The target was a phosphoribosyl transferase domain protein from Fulvivirga imtechensis, possibly a single domain of the full protein. Its site consisted of a strand and the loops and helices around it, and the binder was a nanobody. All structures and binding outcomes described here came from computational prediction, not from measurement.

Target sequence: MEYAFPEGELKIPEKPSALIILCLGDGDSRFCPRMHFITQHLQRRGFATFIFDMLSREESKIYSFNPELAAQKLVRVTQSLAKFHDLKHLPVGYFGTSNGTAVALTAASVLKTKVSTVISCSGAPALAIDHLHLINIPVLLLAGQYNSPVVTANRQTLHNLSGSKNLAVILPGVSDLFAEGKTLEQVTDISGDWFSKNLPVKKAAKHRRLKLPA

Starting nanobody: QVQLVESGGGLVQPGGSLRLSCAASGFTFSDYAMGWFRQDPGKEREFVAALSSIGSITAYADSVKGRFTISRDNAKNTLYLQMNNPKPEDTAVYYCARVRGIGGGSSPSDVDYWGQGTQVTVSS

The predicted pose of the binder on its target:
Amino acid sequence: MEYAFPEGELKIPEKPSALIILCLGDGDSRFCPRMHFITQHLQRRGFATFIFDMLSREESKIYSFNPELAAQKLVRVTQSLAKFHDLKHLPVGYFGTSNGTAVALTAASVLKTKVSTVISCSGAPALAIDHLHLINIPVLLLAGQYNSPVVTANRQTLHNLSGSKNLAVILPGVSDLFAEGKTLEQVTDISGDWFSKNLPVKKAAKHRRLKLPA
Amino acid sequence: QVQLVESGGGLVQPGGSLRLSCAASGFTFSDYAMGWFRQDPGKEREFVAALSSIGSITAYADSVKGRFTISRDNAKNTLYLQMNNPKPEDTAVYYCARVRGIGGGSSPSDVDYWGQGTQVTVSS
């Protein structure tokens, strides 16, 4: 395996309810304010977040992007983070952008029930087409109306996914889903709501004592 | 078994209002996006409105935007279409649907299950 364990940012709120792994593709950076806006929102919802670039800076100087190796790397990252004391037993969700969307879907097809849901945000999920029939977890596919290639790819992906709870959302009047302001806020809210619905909080069994009369 | 049963159709005067209901059973209603389609005799079914399984993401056909409102009550497993200020061209059979897509002019090919339909007639 040629890819090293990735550099990334892990943020763990108090008593996290789930782990979101954000798989950024080409043209996106874990350091940009738009990604920080999204991860902070997820953290306020009680989600731990790990955000990373698919290739390290050193790897990108030596290697071209390889989707299969990137998916293997994401599988290793997911399994390694699940060993952290604060993160073990938490449900896991993926948020993929650009070519990271296909990587997230491919890794989810390998990890089966270890991943509870995937968001494919303005990417190329159809690159994972040979894996889509293996995915039975809920997938959200986001596209801006004016990004016709992504809209087309998302419809193809929806057709090939096996699960019944998948959803494609096309935002009217939008080209760049990460355009600052109203669009970024909308994408962030949609993503947070999707993860809140599809990453169920494990609740301890409740033992209720009746209030005894005085 | 998935069942979608529409009700509330009938005759309405232009400028009036009518509310359609769709009772859903056989699946976990809150997990799915839902929509309304309509069909004139001799034509294909056309998209009217859709509402997501999450939040309040909605989409409307241009011909009904501002006049019709889609809503749902997950506790009652019921989808609604509030039809305000209906026009004679809104006359059609209206179908409840479980859908996989929101926005971009949802197509009948994106529908998982159809209801039986309810007739709405807007008098001239």

Numbering was sequential along each chain, without an antibody scheme. Residues named here belonged to the target if numbered above 124, and otherwise to the nanobody. At the start, CDR3 formed backbone hydrogen bonds with the target strand at Ala168 and Ile170, CDR2 lay against the helix bearing Trp194, and CDR1 met Ser164, Lys165 and Lys197. Each variant was made from, and compared with, the best design so far.

In S53E+V99S+G105Y, Ser53 had grazed Leu167, Trp194 and Lys197, while Val99 and Gly105 had no stable target contacts. The variant ranked far lower. It could not be placed reliably on the target, and the sparse original contacts did not explain why.

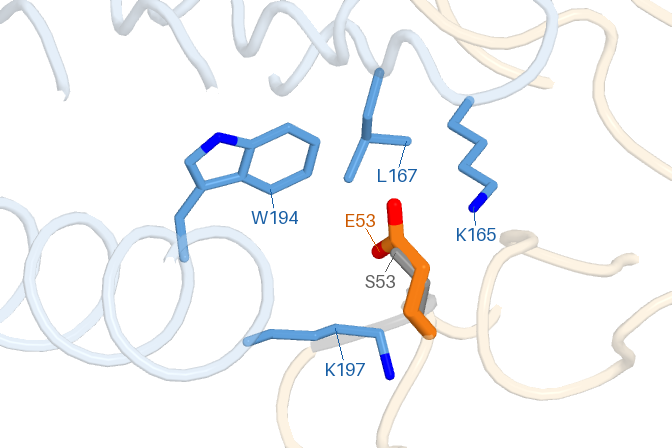
S53E overlaid on the earlier pose near Leu167, Trp194 and Lys197, with old side chains gray, new ones orange and target residues blue. These views use one predicted model apiece and draw its polar contacts as dashes; the text goes by what most predictions agree on, which may be fewer bonds.

S53L+I54W+I102M changed Ser53 together with Ile54, which rested on Asp193, Trp194 and Lys197, and Ile102, whose backbone bonded to Ala168 and Ile170. The predicted effect was strongly negative, and no dependable pose emerged. Tryptophan may have been too bulky, or the loss of isoleucine's branched shape may have loosened the strand pairing.

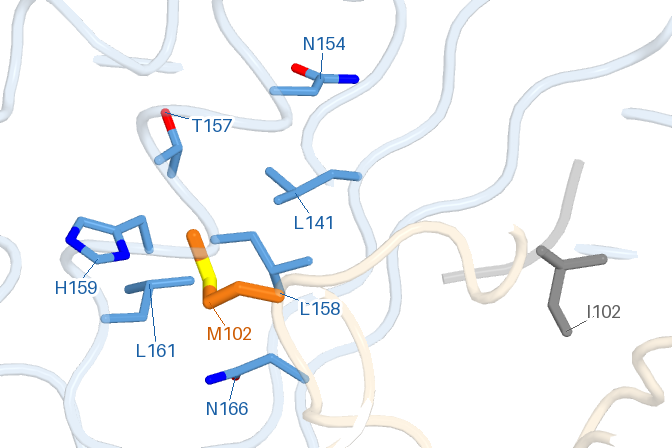
I102M overlaid on the earlier pose, with Leu158, His159 and Asn166.

I54F+G103R+G104D replaced the same helix contact and two CDR3 glycines, both brushing Ile170 and the second also Arg155. This variant was predicted to bind much more weakly. Its position was uncertain, but charged side chains plausibly suited hydrophobic Ile170 poorly.

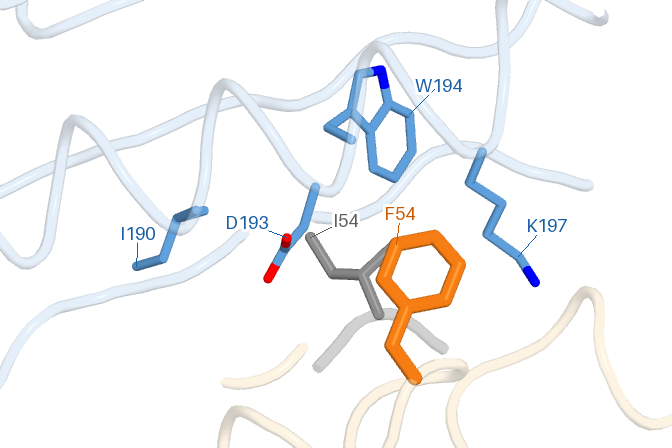
I54F overlaid on the earlier pose, with Ile190, Asp193, Trp194 and Lys197.

I57V+R98Y+I102L altered Ile57, which lay against Val169 and Ile190, Arg98, which skimmed Ser164, and the strand-pairing Ile102. It ranked far lower, without a settled binding mode. The isoleucine substitutions were conservative, so either exact shape mattered or losing Arg98 disturbed the base of CDR3.

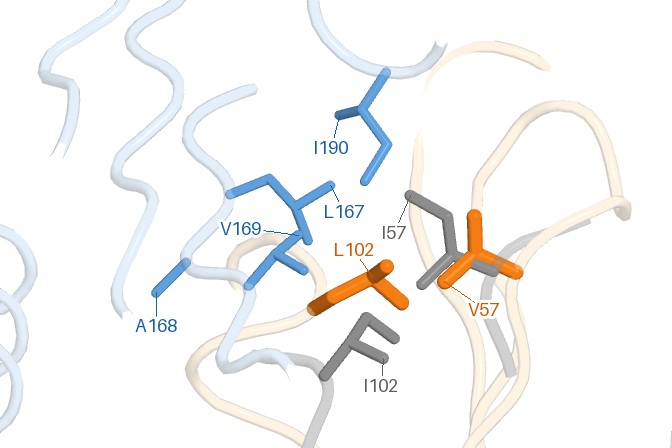
I57V and I102L overlaid on the earlier pose, with Leu167, Ala168, Val169 and Ile190.

Before S30R+G104V+D110R, the Ser30 backbone hydrogen-bonded to Lys197, Gly104 lightly touched Arg155 and Ile170, and Asp110 formed a salt bridge with Arg155. The predicted effect was strongly negative. No reliable complex was obtained, perhaps because both new arginines were introduced beside positive target residues.

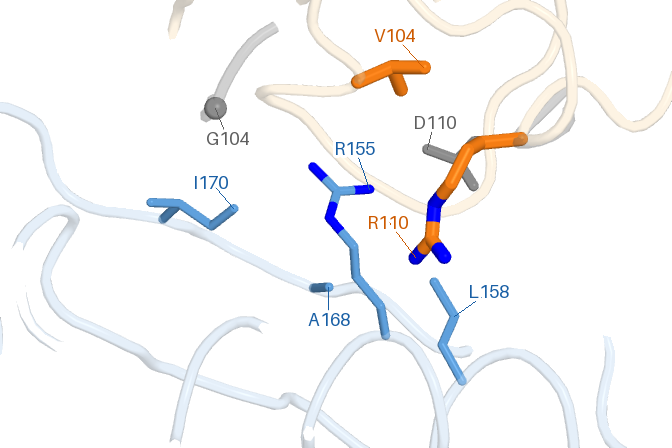
D110R and G104V overlaid on the earlier pose, with Arg155, Leu158 and Ile170.

Y32F+G101V+G105Y changed Tyr32, which hydrogen-bonded to Ser164 and pressed against it and Lys165, Gly101, which grazed Leu167 and Ala168, and the uninvolved Gly105. The variant was predicted to bind more tightly and became the best design so far. Phe32 kept the packing without the hydrogen bond, Val101 settled against Ala168 and Ile170, and Tyr105 just reached Arg155. Added hydrophobic contact along the strand was a likely contributor, although no mutation was tested alone.

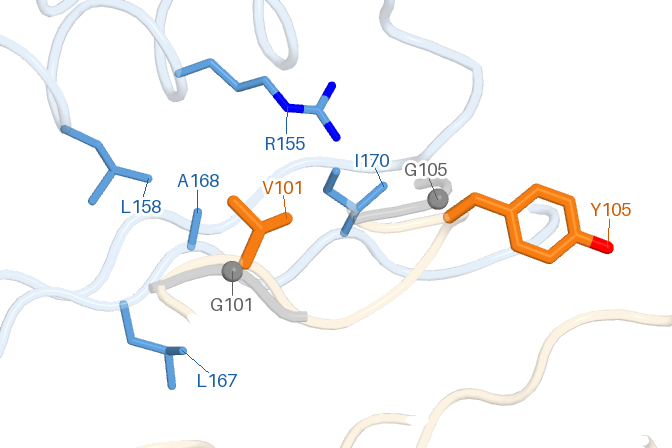
G101V and G105Y, with Arg155, Leu167, Ala168 and Ile170.

In S53K+R100N+S109M, Ser53 had lightly touched Leu167 and Lys197, Arg100 had lain on Leu158 with a backbone bond to Ala168, and Ser109 had skimmed His159. The variant ranked far lower. Asn100 retained both interactions, Met109 had no lasting contact, and Lys53 lay against Trp194 and Lys197. Bringing two lysines together may have outweighed the extra packing.

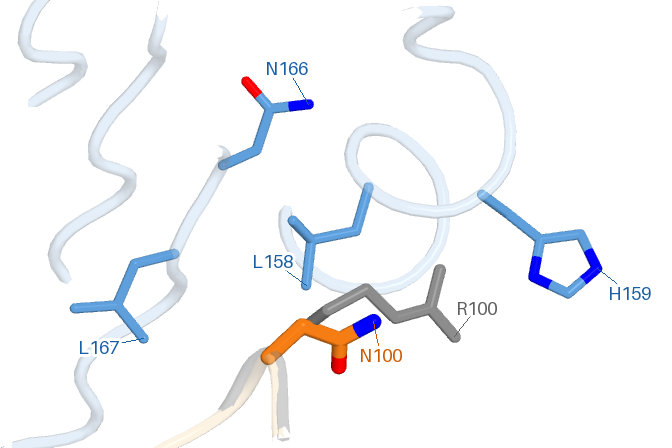
R100N, with Leu158, His159, Asn166 and Leu167.

S30D+G55K+V101D+I102E replaced Ser30 at Lys197, Gly55 at the edge of Asp193, and the strand-binding Val101 and Ile102. Much weaker binding was predicted, with no trustworthy pose. Two adjacent carboxylates were probably costly to bury against a hydrophobic strand.

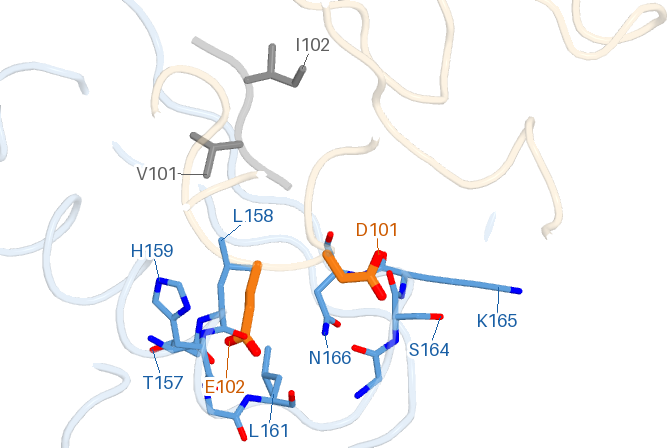
V101D and I102E overlaid on the earlier pose, with Leu158, Ser164, Lys165 and Asn166.

I54A+R98Q+R100S shortened Ile54 on the helix, Arg98 near Ser164, and Arg100 on Leu158 and Ala168. The predicted effect was negative. Ser100 preserved the contacts of the arginine, whereas Ala54 and Gln98 no longer engaged the target. Lost packing against Asp193, Trp194 and Lys197 was the most evident explanation.

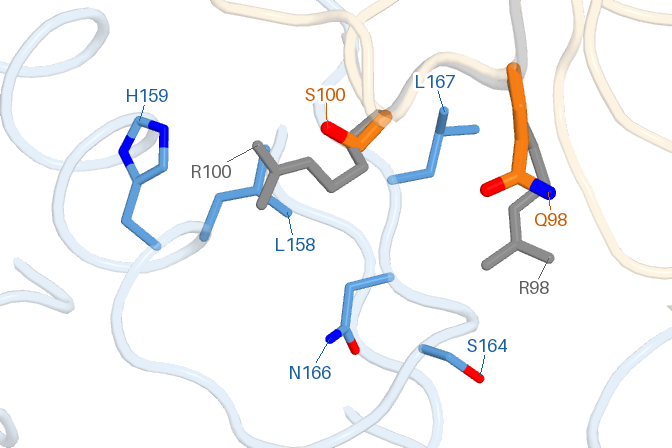
R100S and R98Q, with Leu158, His159 and Ser164.

F32Y+V101G+G103N+Y105K changed Phe32 on Ser164 and Lys165, Val101 on Ala168 and Ile170, and the slight contacts of Gly103 with Ile170 and Tyr105 with Arg155. It ranked far lower and could not be positioned with confidence. Removing the valine while placing a lysine near Arg155 may have been doubly unfavorable.

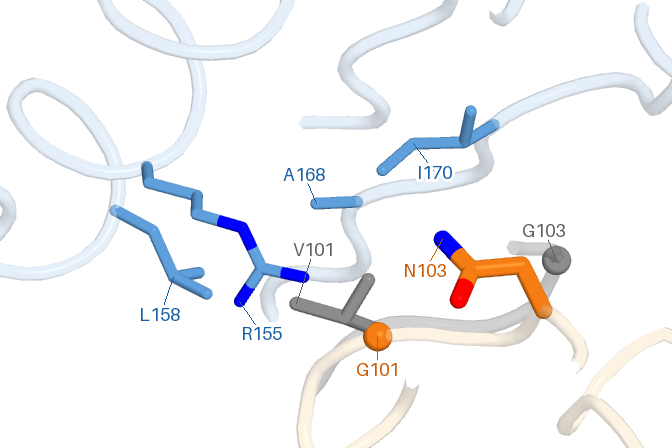
V101G and G103N, with Arg155, Ala168 and Ile170.

S30A+I54T+G103R involved Ser30 at Lys197, Ile54 on the helix and Gly103 beside Ile170. This variant was predicted to bind much more weakly. Ala30 kept the backbone hydrogen bond and Ser56 gained a bond to Asp193, but Thr54 only brushed Lys197. Arg103 leaned on Ile170 with its charge close to Arg155, so repulsion probably compounded the lost helix packing.

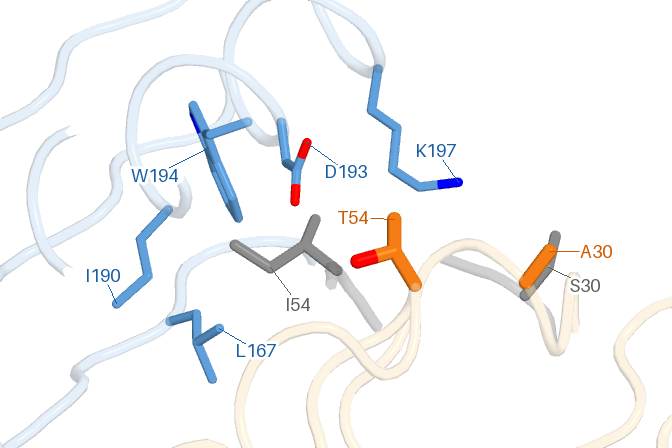
I54T and S30A, with Asp193, Trp194 and Lys197.

F32Y+S53R+I102P+D110T altered Phe32 on Ser164 and Lys165, Ser53 near Lys197, Ile102 on the strand, and Asp110 opposite Arg155. The predicted effect was strongly negative, and the pose was unresolved. Proline lacks the backbone NH used in strand pairing and threonine cannot form a salt bridge, so either could have contributed.

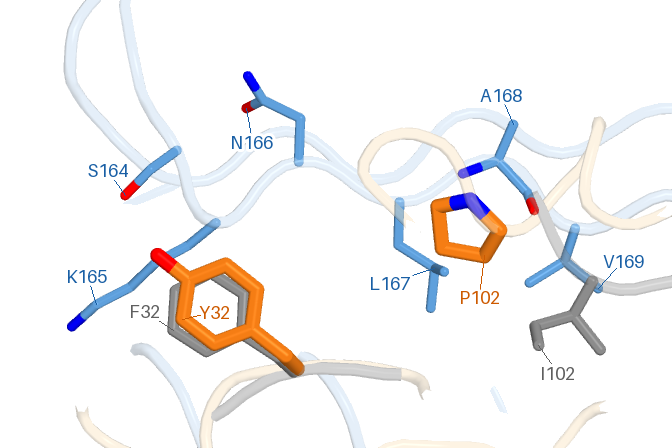
I102P and F32Y overlaid on the earlier pose, with Ser164, Lys165, Ala168 and Val169.

F32Y+S53D+I54F+G103V again changed Phe32 and Ser53, along with Ile54 on the helix and Gly103 beside Ile170. The variant ranked far lower. Tyr32 regained its hydrogen bond to Ser164, Asp53 remained peripheral, Phe54 added Leu167 to the helix contacts, and Val103 rested on Ile170. These contacts did not explain the decline, though strain from the larger side chains was possible.

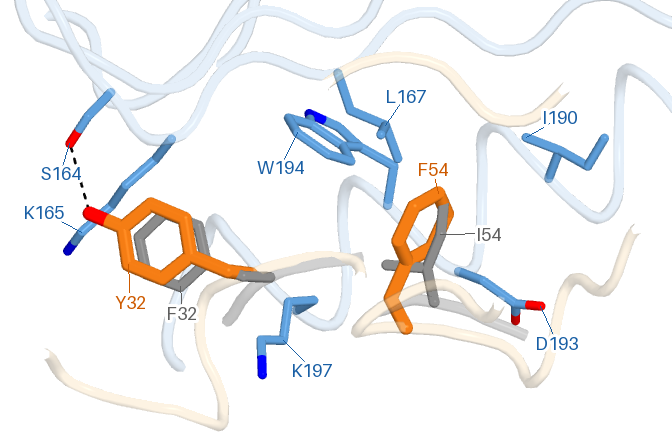
I54F and F32Y, with Ser164, Leu167, Trp194 and Lys197.

Before D31N+V101I+D110A, Asp31 and Asp110 formed salt bridges with Lys165 and Arg155, respectively, and Val101 lay on Ala168 and Ile170. Binding was predicted to be much weaker, with no reliable placement. Neutralizing both acids probably removed important charge pairing, and the effect of Ile101 could not be separated from this.

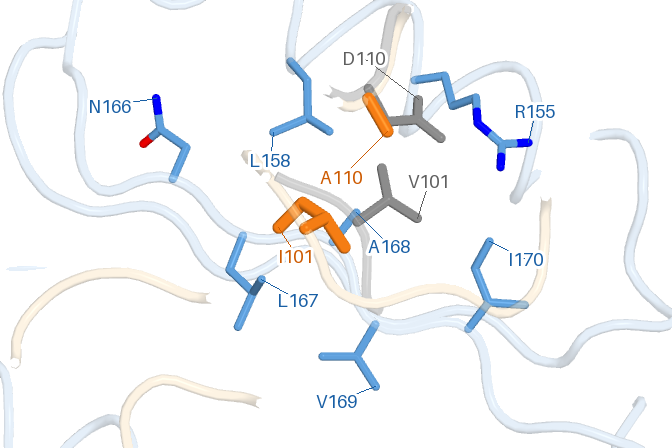
V101I and D110A overlaid on the earlier pose, with Arg155, Ala168 and Ile170.

S53E+S56G+S106Y changed Ser53, which grazed Leu167 and Lys197, and two serines with no persistent target contact. The variant ranked higher, and all three mutations were carried forward. Glu53 lay against Lys197, while Gly56 and Tyr106 remained uninvolved. Glutamate may have offered a suitable charge with more reach than aspartate, but it had also appeared in the first variant, so any benefit seemed to depend on context.

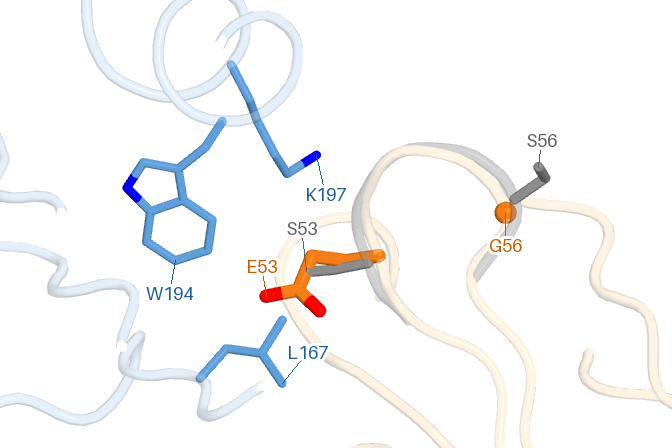
S53E and S56G, with Leu167, Trp194 and Lys197.

In F29I+S52A+V99S+G104A, Phe29 and Val99 had no stable target contacts, while Ser52 skimmed Leu167 and Gly104 skimmed Ile170. The predicted effect was positive, making this the best design so far. Ala104 nestled against Gln145, Ile170 and Pro172 and formed a backbone hydrogen bond with Ile170, probably extending the strand pairing. Ile29 and Ala52 stayed clear of the target, and Ser99 brushed Leu167. Elsewhere, Glu53 gained a salt bridge with Lys197 and Ile54 reached Leu167, suggesting a closer overall fit.

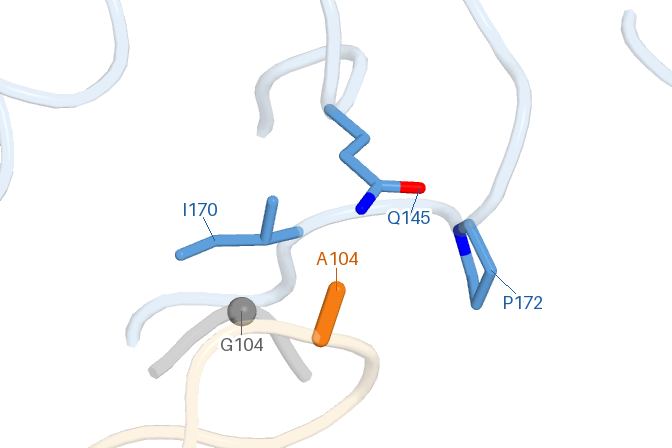
G104A, with Gln145, Ile170 and Pro172.

F32Y+V101G+Y106N replaced Phe32 on Lys165, Val101 on Ile170, and Tyr106, which had no regular contact. The variant was predicted to bind more weakly. Tyr32 still lay on Lys165 and Asn106 remained free, but Gly101 only grazed Leu167 and Ala168. Asp31 also lost its packing on Lys165, and Tyr105 lost hydrogen bonds to Gln145 and Arg155. The valine may therefore have helped hold the rest of CDR3 in place.

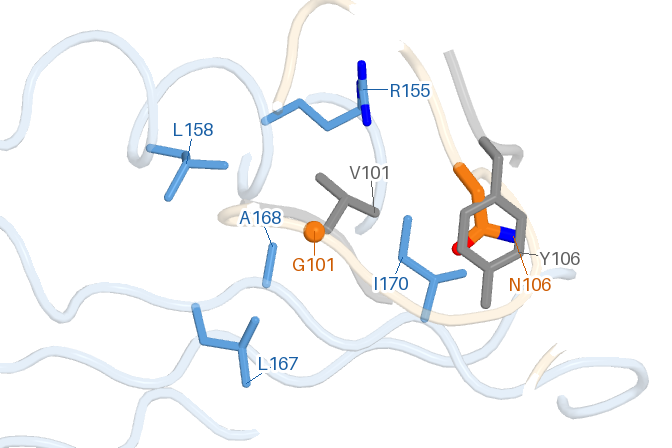
V101G and Y106N, with Arg155, Leu167, Ala168 and Ile170.

G103I+A104D+Y105F changed three consecutive residues. Gly103 had brushed Ile170 and Pro172, and Ala104 had bonded to Ile170 amid Gln145 and Pro172. Tyr105 had lain on Gln145, Val151 and Ile170, hydrogen-bonding to the Gln145 backbone and, through its own backbone, to Arg155. The variant ranked far lower. Ile103 met Ile170, but Asp104 retained only Pro172 and Phe105 disengaged. Ser30 and Arg100 gained hydrogen bonds, while Phe32, Ile54 and Ile57 each lost a packing contact. Crowding, the new charge and the missing hydroxyl could all have displaced the loop.

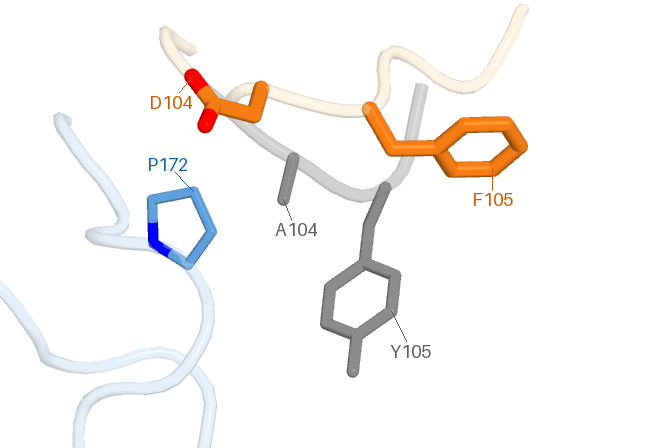
A104D and Y105F near Pro172, with the old binder overlaid on the new pose.

The best design overall came from the F29I+S52A+V99S+G104A variant, and also retained Y32F+G101V+G105Y and S53E+S56G+S106Y. It ranked far higher than the starting nanobody, and its interface was predicted with confidence. It contained all three mutations of the first variant, showing that a low-ranking combination did not rule out its parts.

Final nanobody: QVQLVESGGGLVQPGGSLRLSCAASGFTISDFAMGWFRQDPGKEREFVAALAEIGGITAYADSVKGRFTISRDNAKNTLYLQMNNPKPEDTAVYYCARSRVIGAYYSPSDVDYWGQGTQVTVSS

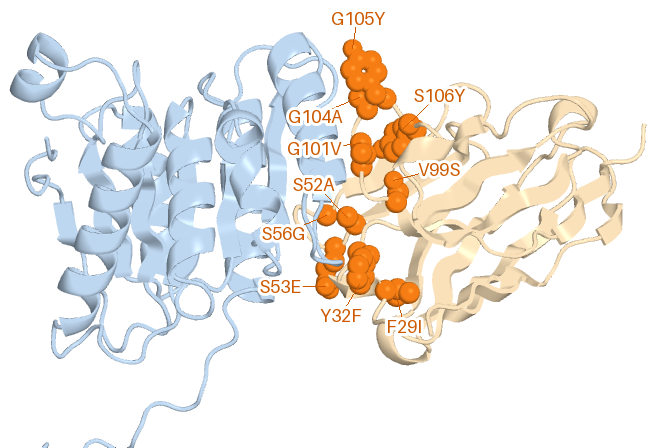
The final complex, with the target pale blue, the nanobody pale orange and side chains that differ from the start shown as orange spheres.

The predictions favored a CDR3 that paired with the target strand at Ala168 and Ile170 through the backbones of nanobody residues 100, 102 and 104. The preferred side chains were valine at 101 against Ile170, isoleucine at 102 against Leu167 and Val169, glycine at 103, a small alanine at 104, and tyrosine at 105 to reach Gln145 and Val151. In CDR2, isoleucines at 54 and 57 covered the surface around Trp194 and Ile190, while in CDR1 phenylalanine at 32 lay on Lys165. Around this core, acids at 31, 53 and 110 paired with the target's Lys165, Lys197 and Arg155.

The predictions disfavored new positive charges near those basic residues, charged side chains at 101 to 104, and every tested replacement of Ile54, Ile102, Gly103 or Asp110. Because mutations were always made in groups, these preferences were inferred from recurring patterns and were not established for any single position.